The site on this target, an ATPase with chaperone activity from Burkholderiales, posed a problem of mixed chemistry. Its helices carry acidic side chains and an arginine close to methionines and leucines, and a binder has to cover such greasy surface without stranding the neighbouring charges away from water.

Target sequence: MNDSITLPASFVSLYQPEGRTRPELPLREIAERHELCEDMAQMLAEPARALPLALGITEADVLERMHAVAGADDTGLSPAEATWVVRRLAELLGWPDPGA

The starting binder was a 126-residue nanobody (VHH): EVQLVESGGGVVQPGGSLRLSCAASGFTFSDYWMHWVRQAPGKGPEWVSSINQKGDKTLYADSVKGRFTISRDNSKNTLYLQMNSLRPEDTALYYCARTPINIALLGTIKGYFSYSSQGTLVTVSS

Folding the sequences together gives this model.
């Protein structure tokens, strides 16, 4: 069951302290954050897909590098948002979920 | 729907100036890096300039450094390019693009420049 077709529950939960209550932000603002994070995951997918073969590193190593990119100061993402981006990236690539 | 609409192009003599605008809608403008890209007749796209979310970090291609100034007004959702000391080789279709991060972190940004609209034509002719 979805909160909305365009707004994954996994993303909305980033703004809900401990369990399901009203999120900390208005849903419109959460949707704006989601658009930014989804764009970042989509943008990173093509570069990330090439790296294991090009560099001889594991998919997990690539995701760690992408986590550093998503968490860089100039992205404006919170640590929770950056983690979400990397997990979404793994999903887009068909790679193992790096975990919570 | 994300929209970027460029304006301010025209015909100008060498040494002249133009100011381009890019009006943004359908997304949170202040969350994105913004870019100017140009395409001269018969050539591929060329990155021109970039500006971060707040407007306090700017980057320029060597070919325009010192002559062009990128800026943004987040209250008006508008990106600008002030072009001074224009040369015939600046003749191109100019368009704007957005990215969630600094393009230098990606190495290549081919897919994002397909986001352009019609652009605005700048012709510098003697």
């Amino acid at each position: 069951m979805n909160d909305s077709i365009t707004l994954p529950a996994s993303f909305v939960s980033l703004y809900q302290p401990e369990g399901r209550t009203r999120p900390e932000l208005p849903l419109r603002e959460i949707a704006e954050r989601h658009e930014l994070c989804e764009d970042m995951a989509q943008m990173l997918a093509e570069p990330a897909r090439a790296l294991p073969l090009a560099l001889g590193i594991t998919e997990a190593d690539v995701l760690e590098r992408m986590h550093a990119v998503a968490g860089a100061d100039d992205t404006g993402l919170s640590p929770a948002e950056a983690t979400w981006v990397v997990r979404r990236l793994a999903e887009l690539l068909g790679w193992p979920d790096p975990g919570a | 729907e994300v929209q970027l609409v460029e304006s301010g192009g025209g015909v100008v003599q060498p040494g002249g100036s133009l100011r381009l605008s890019c009006a943004a809608s359908g997304f949170t403008f202040s969350d994105y890096w913004m870019h100017w890209v140009r395409q001269a007749p018969g050539k591929g796209p060329e990155w021109v300039s970039s500006i971060n979310q707040k407007g306090d970090k700017t980057l320029y291609a060597d070919s325009v450094k010192g002559r062009f100034t990128i800026s943004r007004d987040n209250s008006k959702n508008t990106l600008y390019l002030q072009m001074n000391s224009l040369r015939p080789e600046d003749t191109a279709l100019y368009y704007c693009a957005r990215t969630p991060i600094n393009i230098a972190l990606l190495g290549t940004i081919k897919g994002y420049f397909s986001y352009s609209s019609q652009g605005t034509l700048v012709t510098v002719s003697s």

All structures here were generated by a model, and the effects on binding were predicted from them rather than measured. Numbering runs sequentially along each chain, without an antibody scheme. A script chose the mutations, each made in and compared with the best design so far, the parent. At the outset, the model could not place the nanobody on the target with confidence.

## Round 1: P100W

P100W, in the binder's CDR3 loop, probably left it binding less tightly, according to the model. A small, rigid ring became the largest aromatic side chain. Neither version had a reliable placement, so no contact could explain the loss, and proline stayed.

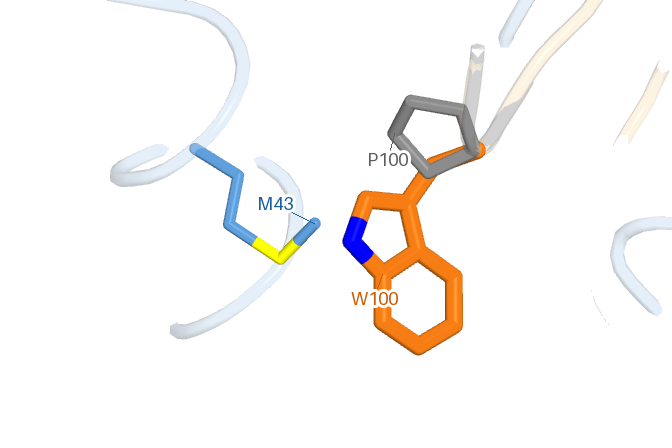
P100W near target M43, with the old binder laid onto the new pose, the old side chain gray, the new one orange and the target residue blue. Throughout, dashed lines are the polar contacts of just the one model drawn; the text counts only contacts that most of the models share.

## Round 2: F27V

The prediction flagged F27V, in CDR1, as possibly neutral for affinity. The smaller valine made no consistent contact with the target, and the parent's pose was too uncertain to show what phenylalanine had been doing. The mutation was not kept.

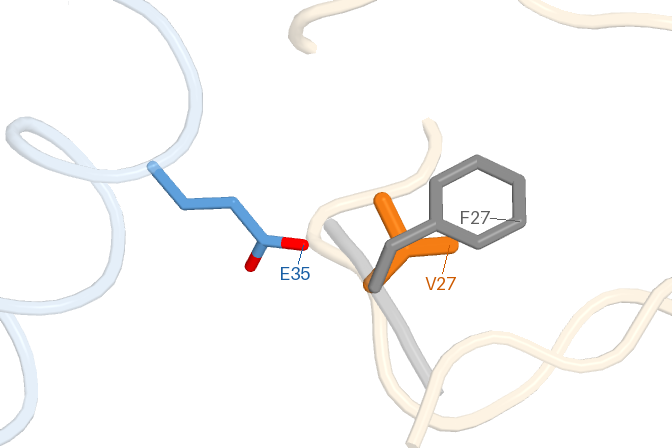
Binder mutation F27V, shown with target E35.

## Round 3: Y32F

Introduced into the parent's CDR1, Y32F produced a predicted loss in binding. Phenylalanine keeps the ring and drops the hydroxyl, which suggested that the hydroxyl was useful. With both poses uncertain, no partner for it could be identified.

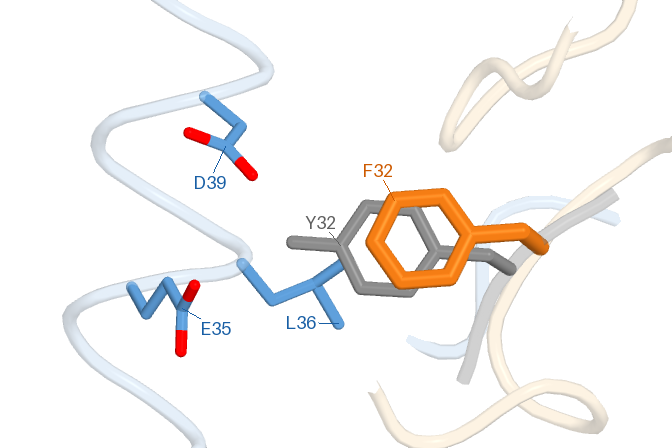
Binder mutation Y32F, with target E35, L36 and D39.

## Round 4: Y32S

According to the prediction, the Y32S variant bound worse than the parent. Serine offers a hydroxyl without the ring, and with much shorter reach. Again there was no dependable pose, but neither feature of tyrosine seemed sufficient alone.

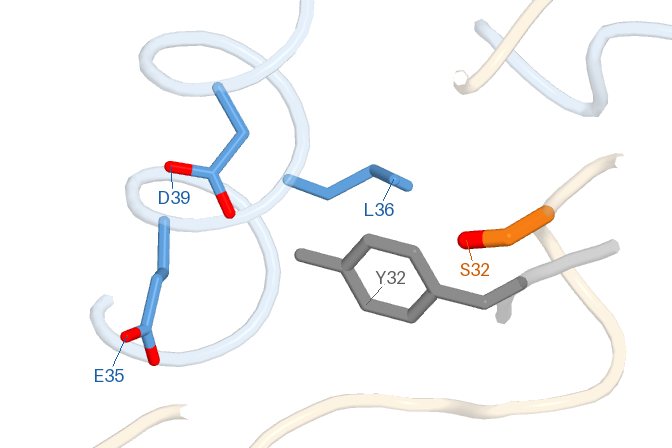
Binder mutation Y32S, with target E35, L36 and D39.

## Round 5: T99V

Per the model, T99V in CDR3 probably impaired recognition of the target. Valine has nearly the shape of threonine, with a methyl replacing the hydroxyl. The unsettled poses could not show whether that mattered at the interface or within the loop.

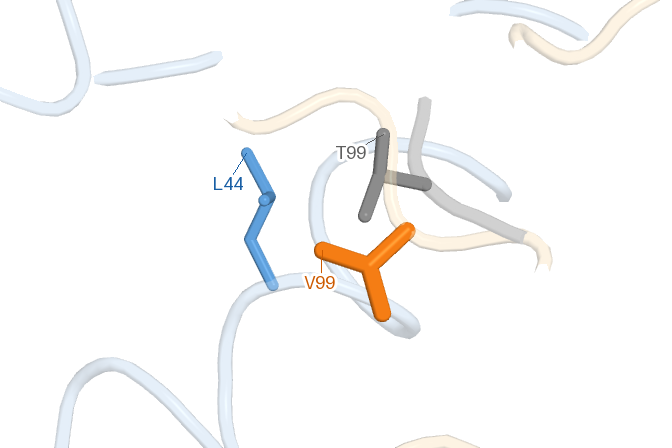
T99V near target L44, with the old binder laid onto the new pose.

## Round 6: Y112G

The binder bearing Y112G was predicted to engage the target less tightly than the parent. Removing an aromatic side chain late in CDR3 also frees the backbone. Either effect might have hurt, but neither design docked clearly enough to tell.

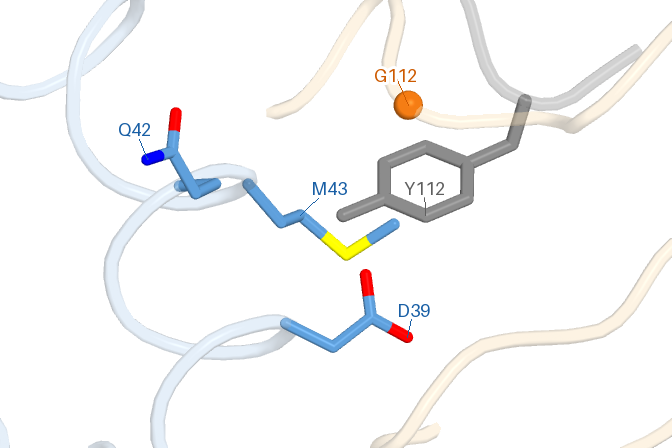
Binder mutation Y112G, with target D39, Q42 and M43.

## Round 7: P100M

P100M probably loosened binding, going by the model. Methionine is hydrophobic and flexible, and like tryptophan it gives up proline's restraint on the backbone. That shared loss was a possible cause, though there were no trustworthy contacts to check. The starting design remained the parent.

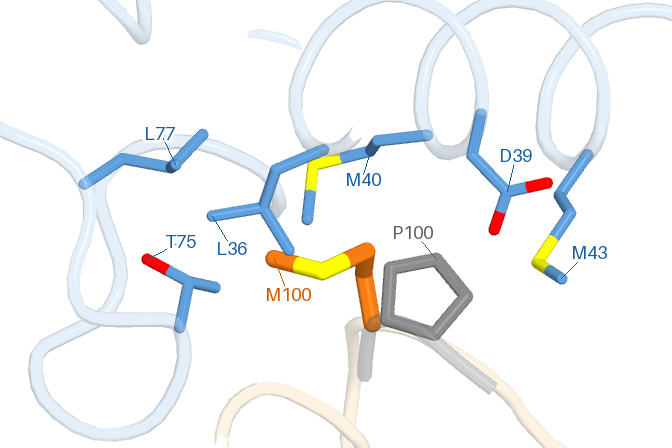
Binder mutation P100M, with target L36, D39, M40, M43, T75 and L77.

## Round 8: T28K

T28K, in CDR1, was flagged for a large predicted gain in affinity. Where the parent had lacked a settled pose, the new lysine lay against target E32. A long, positively charged side chain plausibly suited this acidic stretch of helix, although the modelled contact was packing and no salt bridge was assigned. That contact alone hardly explained so large a change, and the mutation may have helped the whole binder settle into one orientation. T28K was carried forward.

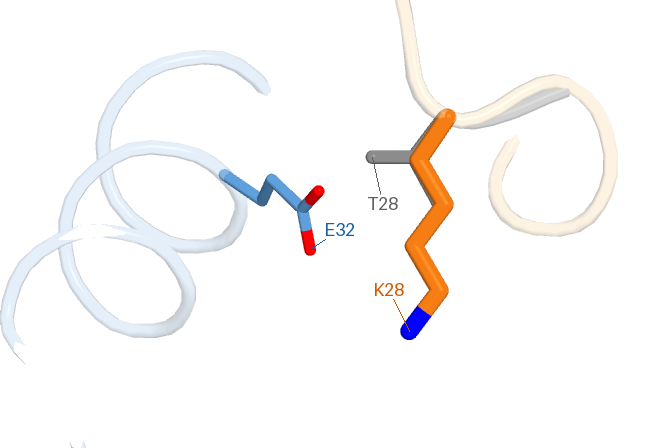
Binder mutation T28K, shown with target E32.

## Round 9: D31Y

Added to the new parent, D31Y in CDR1 produced a computed gain in binding. The aspartate had formed a salt bridge with target R33 and touched L36. Tyrosine gave up the bridge and rested against target E32, R33 and L36.

A broad ring can cover both a leucine and the hydrocarbon stems of charged residues, and removing a negative charge near target E32 may also have helped. Together these apparently outweighed the ion pair. D31Y joined T28K in the parent.

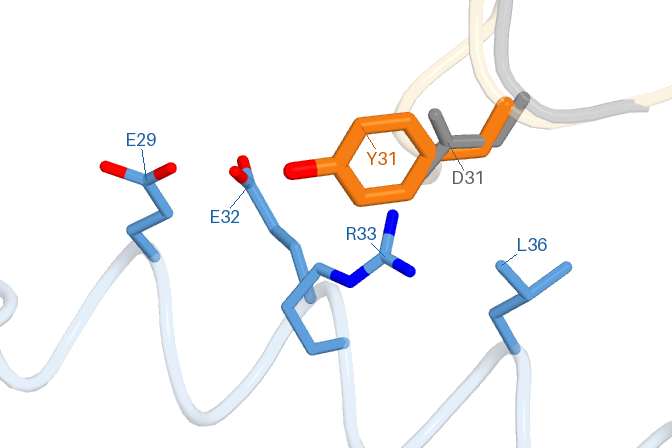
Binder mutation D31Y, with target E29, E32, R33 and L36.

## Round 10: R98H

The R98H variant, changed at the base of CDR3, was predicted to bind about as well as the parent. Arginine had made salt bridges with target E35 and D39, whereas the shorter, mostly neutral histidine made no lasting contact. The contacts did not explain why this cost so little, though ion pairs often barely repay the price of shedding water. R98 was retained.

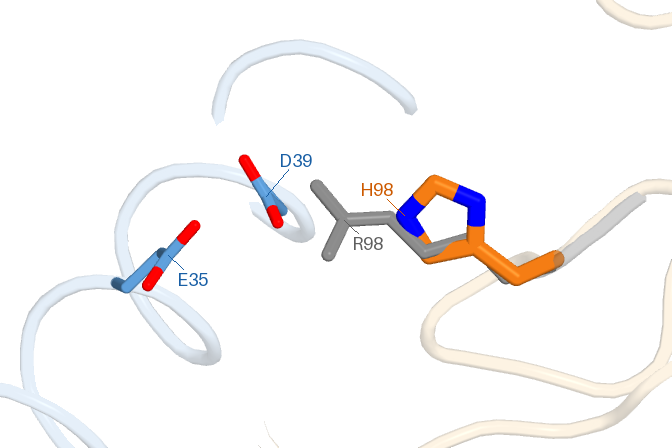
Binder mutation R98H, with target E35 and D39.

## Round 11: I101L

Per the model, I101L in CDR3 probably enhanced recognition. Isoleucine had touched only target M40, while leucine reached M40, M43, L44 and T75. The two are isomers, so the difference was one of shape. Moving the branch one carbon away from the backbone seemingly let the side chain fit further into this largely hydrophobic patch. The parent now carried T28K, D31Y and I101L.

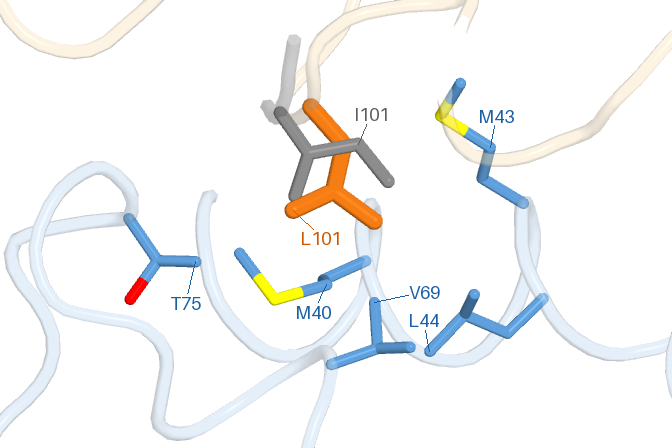
Binder mutation I101L, with target M40, M43, L44, V69 and T75.

## Round 12: I109Y

The binder bearing I109Y was expected to hold the target about as tightly as the parent. Neither residue at this CDR3 position kept up any contact with the target, so the larger ring apparently had nothing to cover. Isoleucine stayed.

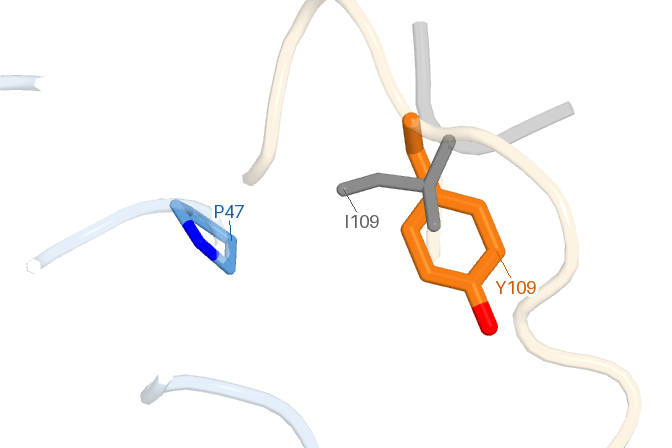
Binder mutation I109Y, shown with target P47.

## Round 13: L101H

In the model, L101H probably left the binder holding on less tightly. Histidine kept leucine's contacts with target M40, M43 and T75, lost L44, and both touched and hydrogen-bonded to D74. The likely lesson was that a new hydrogen bond could not make up for putting a flat, polar ring where leucine had fitted among greasy side chains. L101 was retained.

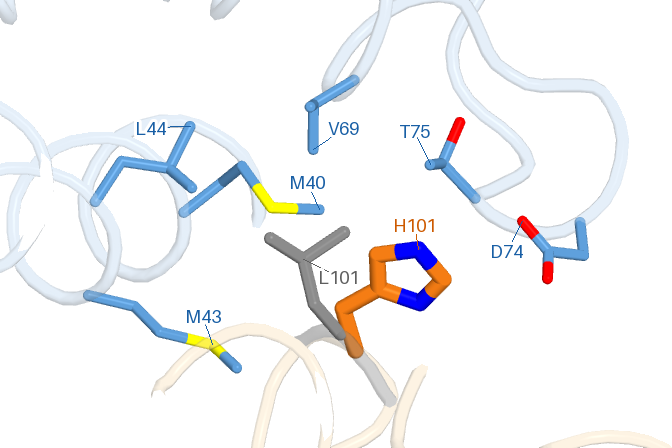
Binder mutation L101H, with target M40, M43, L44, V69, D74 and T75.

## Round 14: A104E

The prediction marked A104E, in CDR3, as making little or no difference to affinity. Neither alanine nor glutamate engaged the target in a sustained way. An added negative charge might be repelled by so acidic a site, but this one presumably sat too far away. It was not adopted.

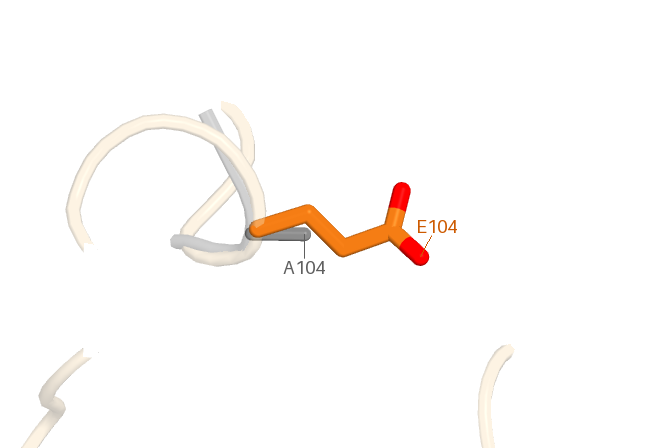
Binder mutation A104E, with no target residue close enough to be drawn.

## Round 15: P100W

Tried again in the current parent, P100W produced a large predicted loss in binding. Proline had sat against target D39, M40 and M43. Tryptophan left D39, kept the methionines and extended to L44, V69 and T75. Elsewhere, binder W33 gained packing on target D74 and a hydrogen bond to its backbone, and binder Q53 gained one to the backbone of T75.

In exchange, binder Y32 lost its hydrogen bond and packing with target D39, and binder L101 came off M40. The bulky ring seemed to have shifted the binder toward target D74 and T75, trading away interactions worth more than the new ones. Proline stayed.

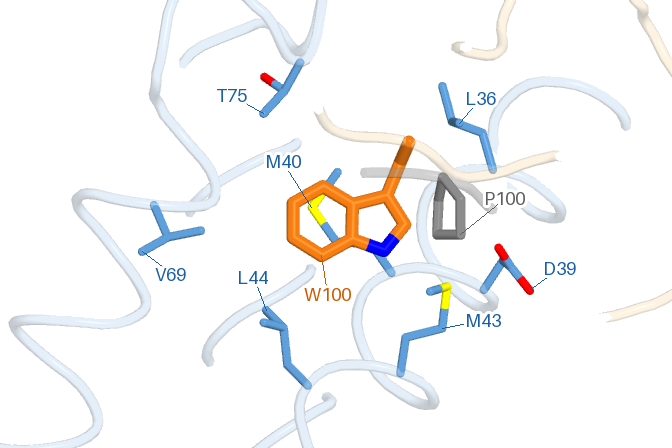
Binder mutation P100W, with target L36, D39, M40, M43, L44, V69 and T75.

## Round 16: Y32K

According to the prediction, the Y32K variant bound far worse than the parent. Tyrosine had lain against target L36 and D39 and hydrogen-bonded to D39. With lysine, the model could no longer place the binder reliably. A positive charge near an aspartate looks attractive on paper, but it evidently could not replace a rigid ring holding a hydroxyl in position.

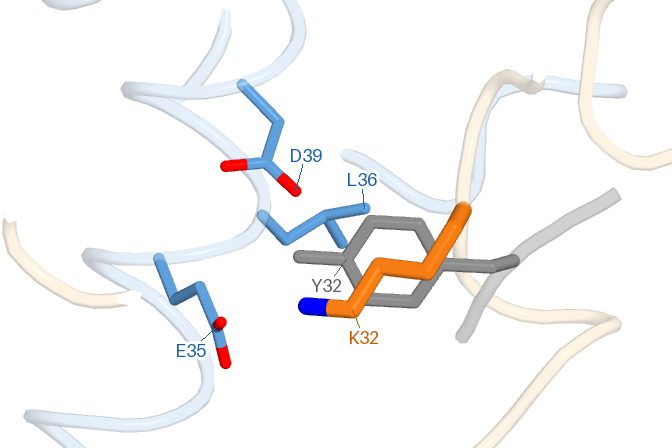
Binder mutation Y32K, with target E35, L36 and D39.

## Round 17: K28R

Per the model, K28R probably left recognition intact. Arginine preserved the packing against target E32 and added a salt bridge to it, with no clear benefit. Either long, positive side chain appeared to serve here, and lysine was kept.

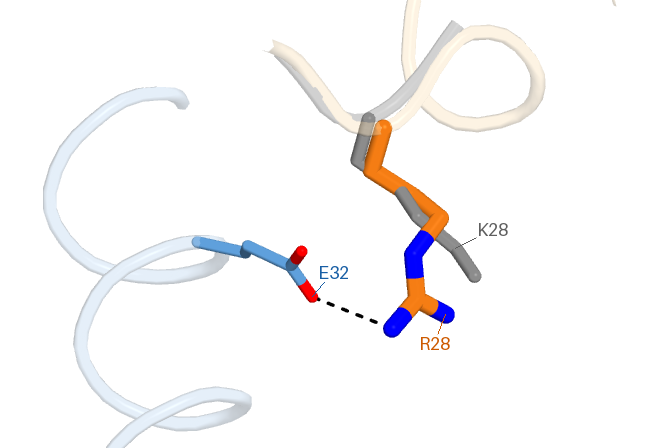
Binder mutation K28R, shown with target E32.

## Round 18: Y32V

The binder bearing Y32V was predicted to engage the target far less tightly than the parent. Valine kept none of tyrosine's contacts with target L36 and D39, and binder R98 also lost its salt bridge to D39. This suggested that tyrosine helped organize the neighbouring interface, a job for which a short hydrophobic side chain lacked both reach and polarity. The mutation was discarded.

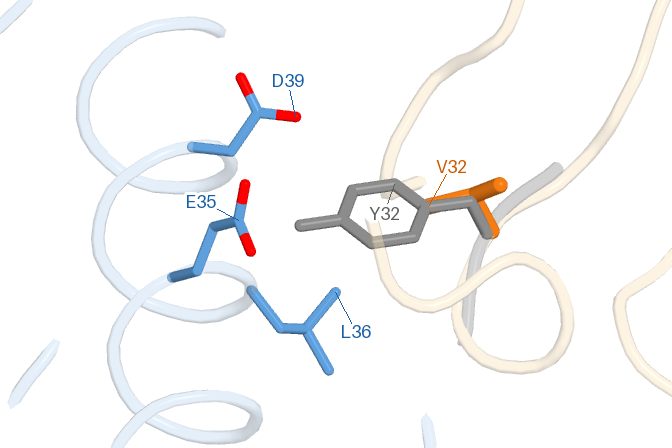
Binder mutation Y32V, with target E35, L36 and D39.

## The final design and what the target wants

The best design carried T28K, D31Y and I101L. It had a confidently modelled interface and was predicted to bind far better than the start.

Final sequence: EVQLVESGGGVVQPGGSLRLSCAASGFKFSYYWMHWVRQAPGKGPEWVSSINQKGDKTLYADSVKGRFTISRDNSKNTLYLQMNSLRPEDTALYYCARTPLNIALLGTIKGYFSYSSQGTLVTVSS

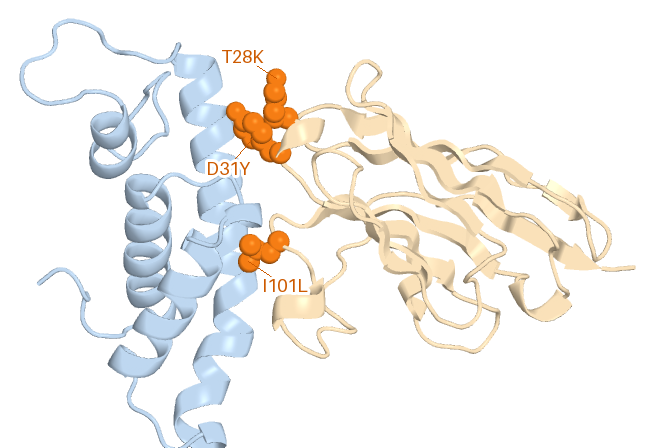
The whole final complex, with the target pale blue, the binder pale orange and the side chains that differ from the start as orange spheres.

Along the charged stretch of helix, the predictions favored a long, positive residue at binder position 28, lysine or arginine, against target E32. They preferred tyrosine to aspartate at 31, covering target E32, R33 and L36. At 32 they wanted tyrosine, which packed against target L36 and D39 and hydrogen-bonded to D39. Phenylalanine, serine, lysine and valine all fared worse there.

Over the hydrophobic patch around target M40, M43 and L44, they favored compact proline at binder position 100 and leucine at 101. Binder T99, L106 and Y112 also gathered around target M43, while binder Q53 hydrogen-bonded to the backbone of D74. Binder R98 paired with target E35 and D39, although histidine was tolerated in its place.

The predictions argued against replacing binder Y32, enlarging P100 or putting a polar ring at 101, and, on the weaker evidence of uncertain poses, against T99V and Y112G. Substitutions that made no contact, at 27, 104 and 109, bought nothing. Overall, the model rewarded side chains that fitted the helical surface more reliably than it rewarded extra salt bridges or hydrogen bonds.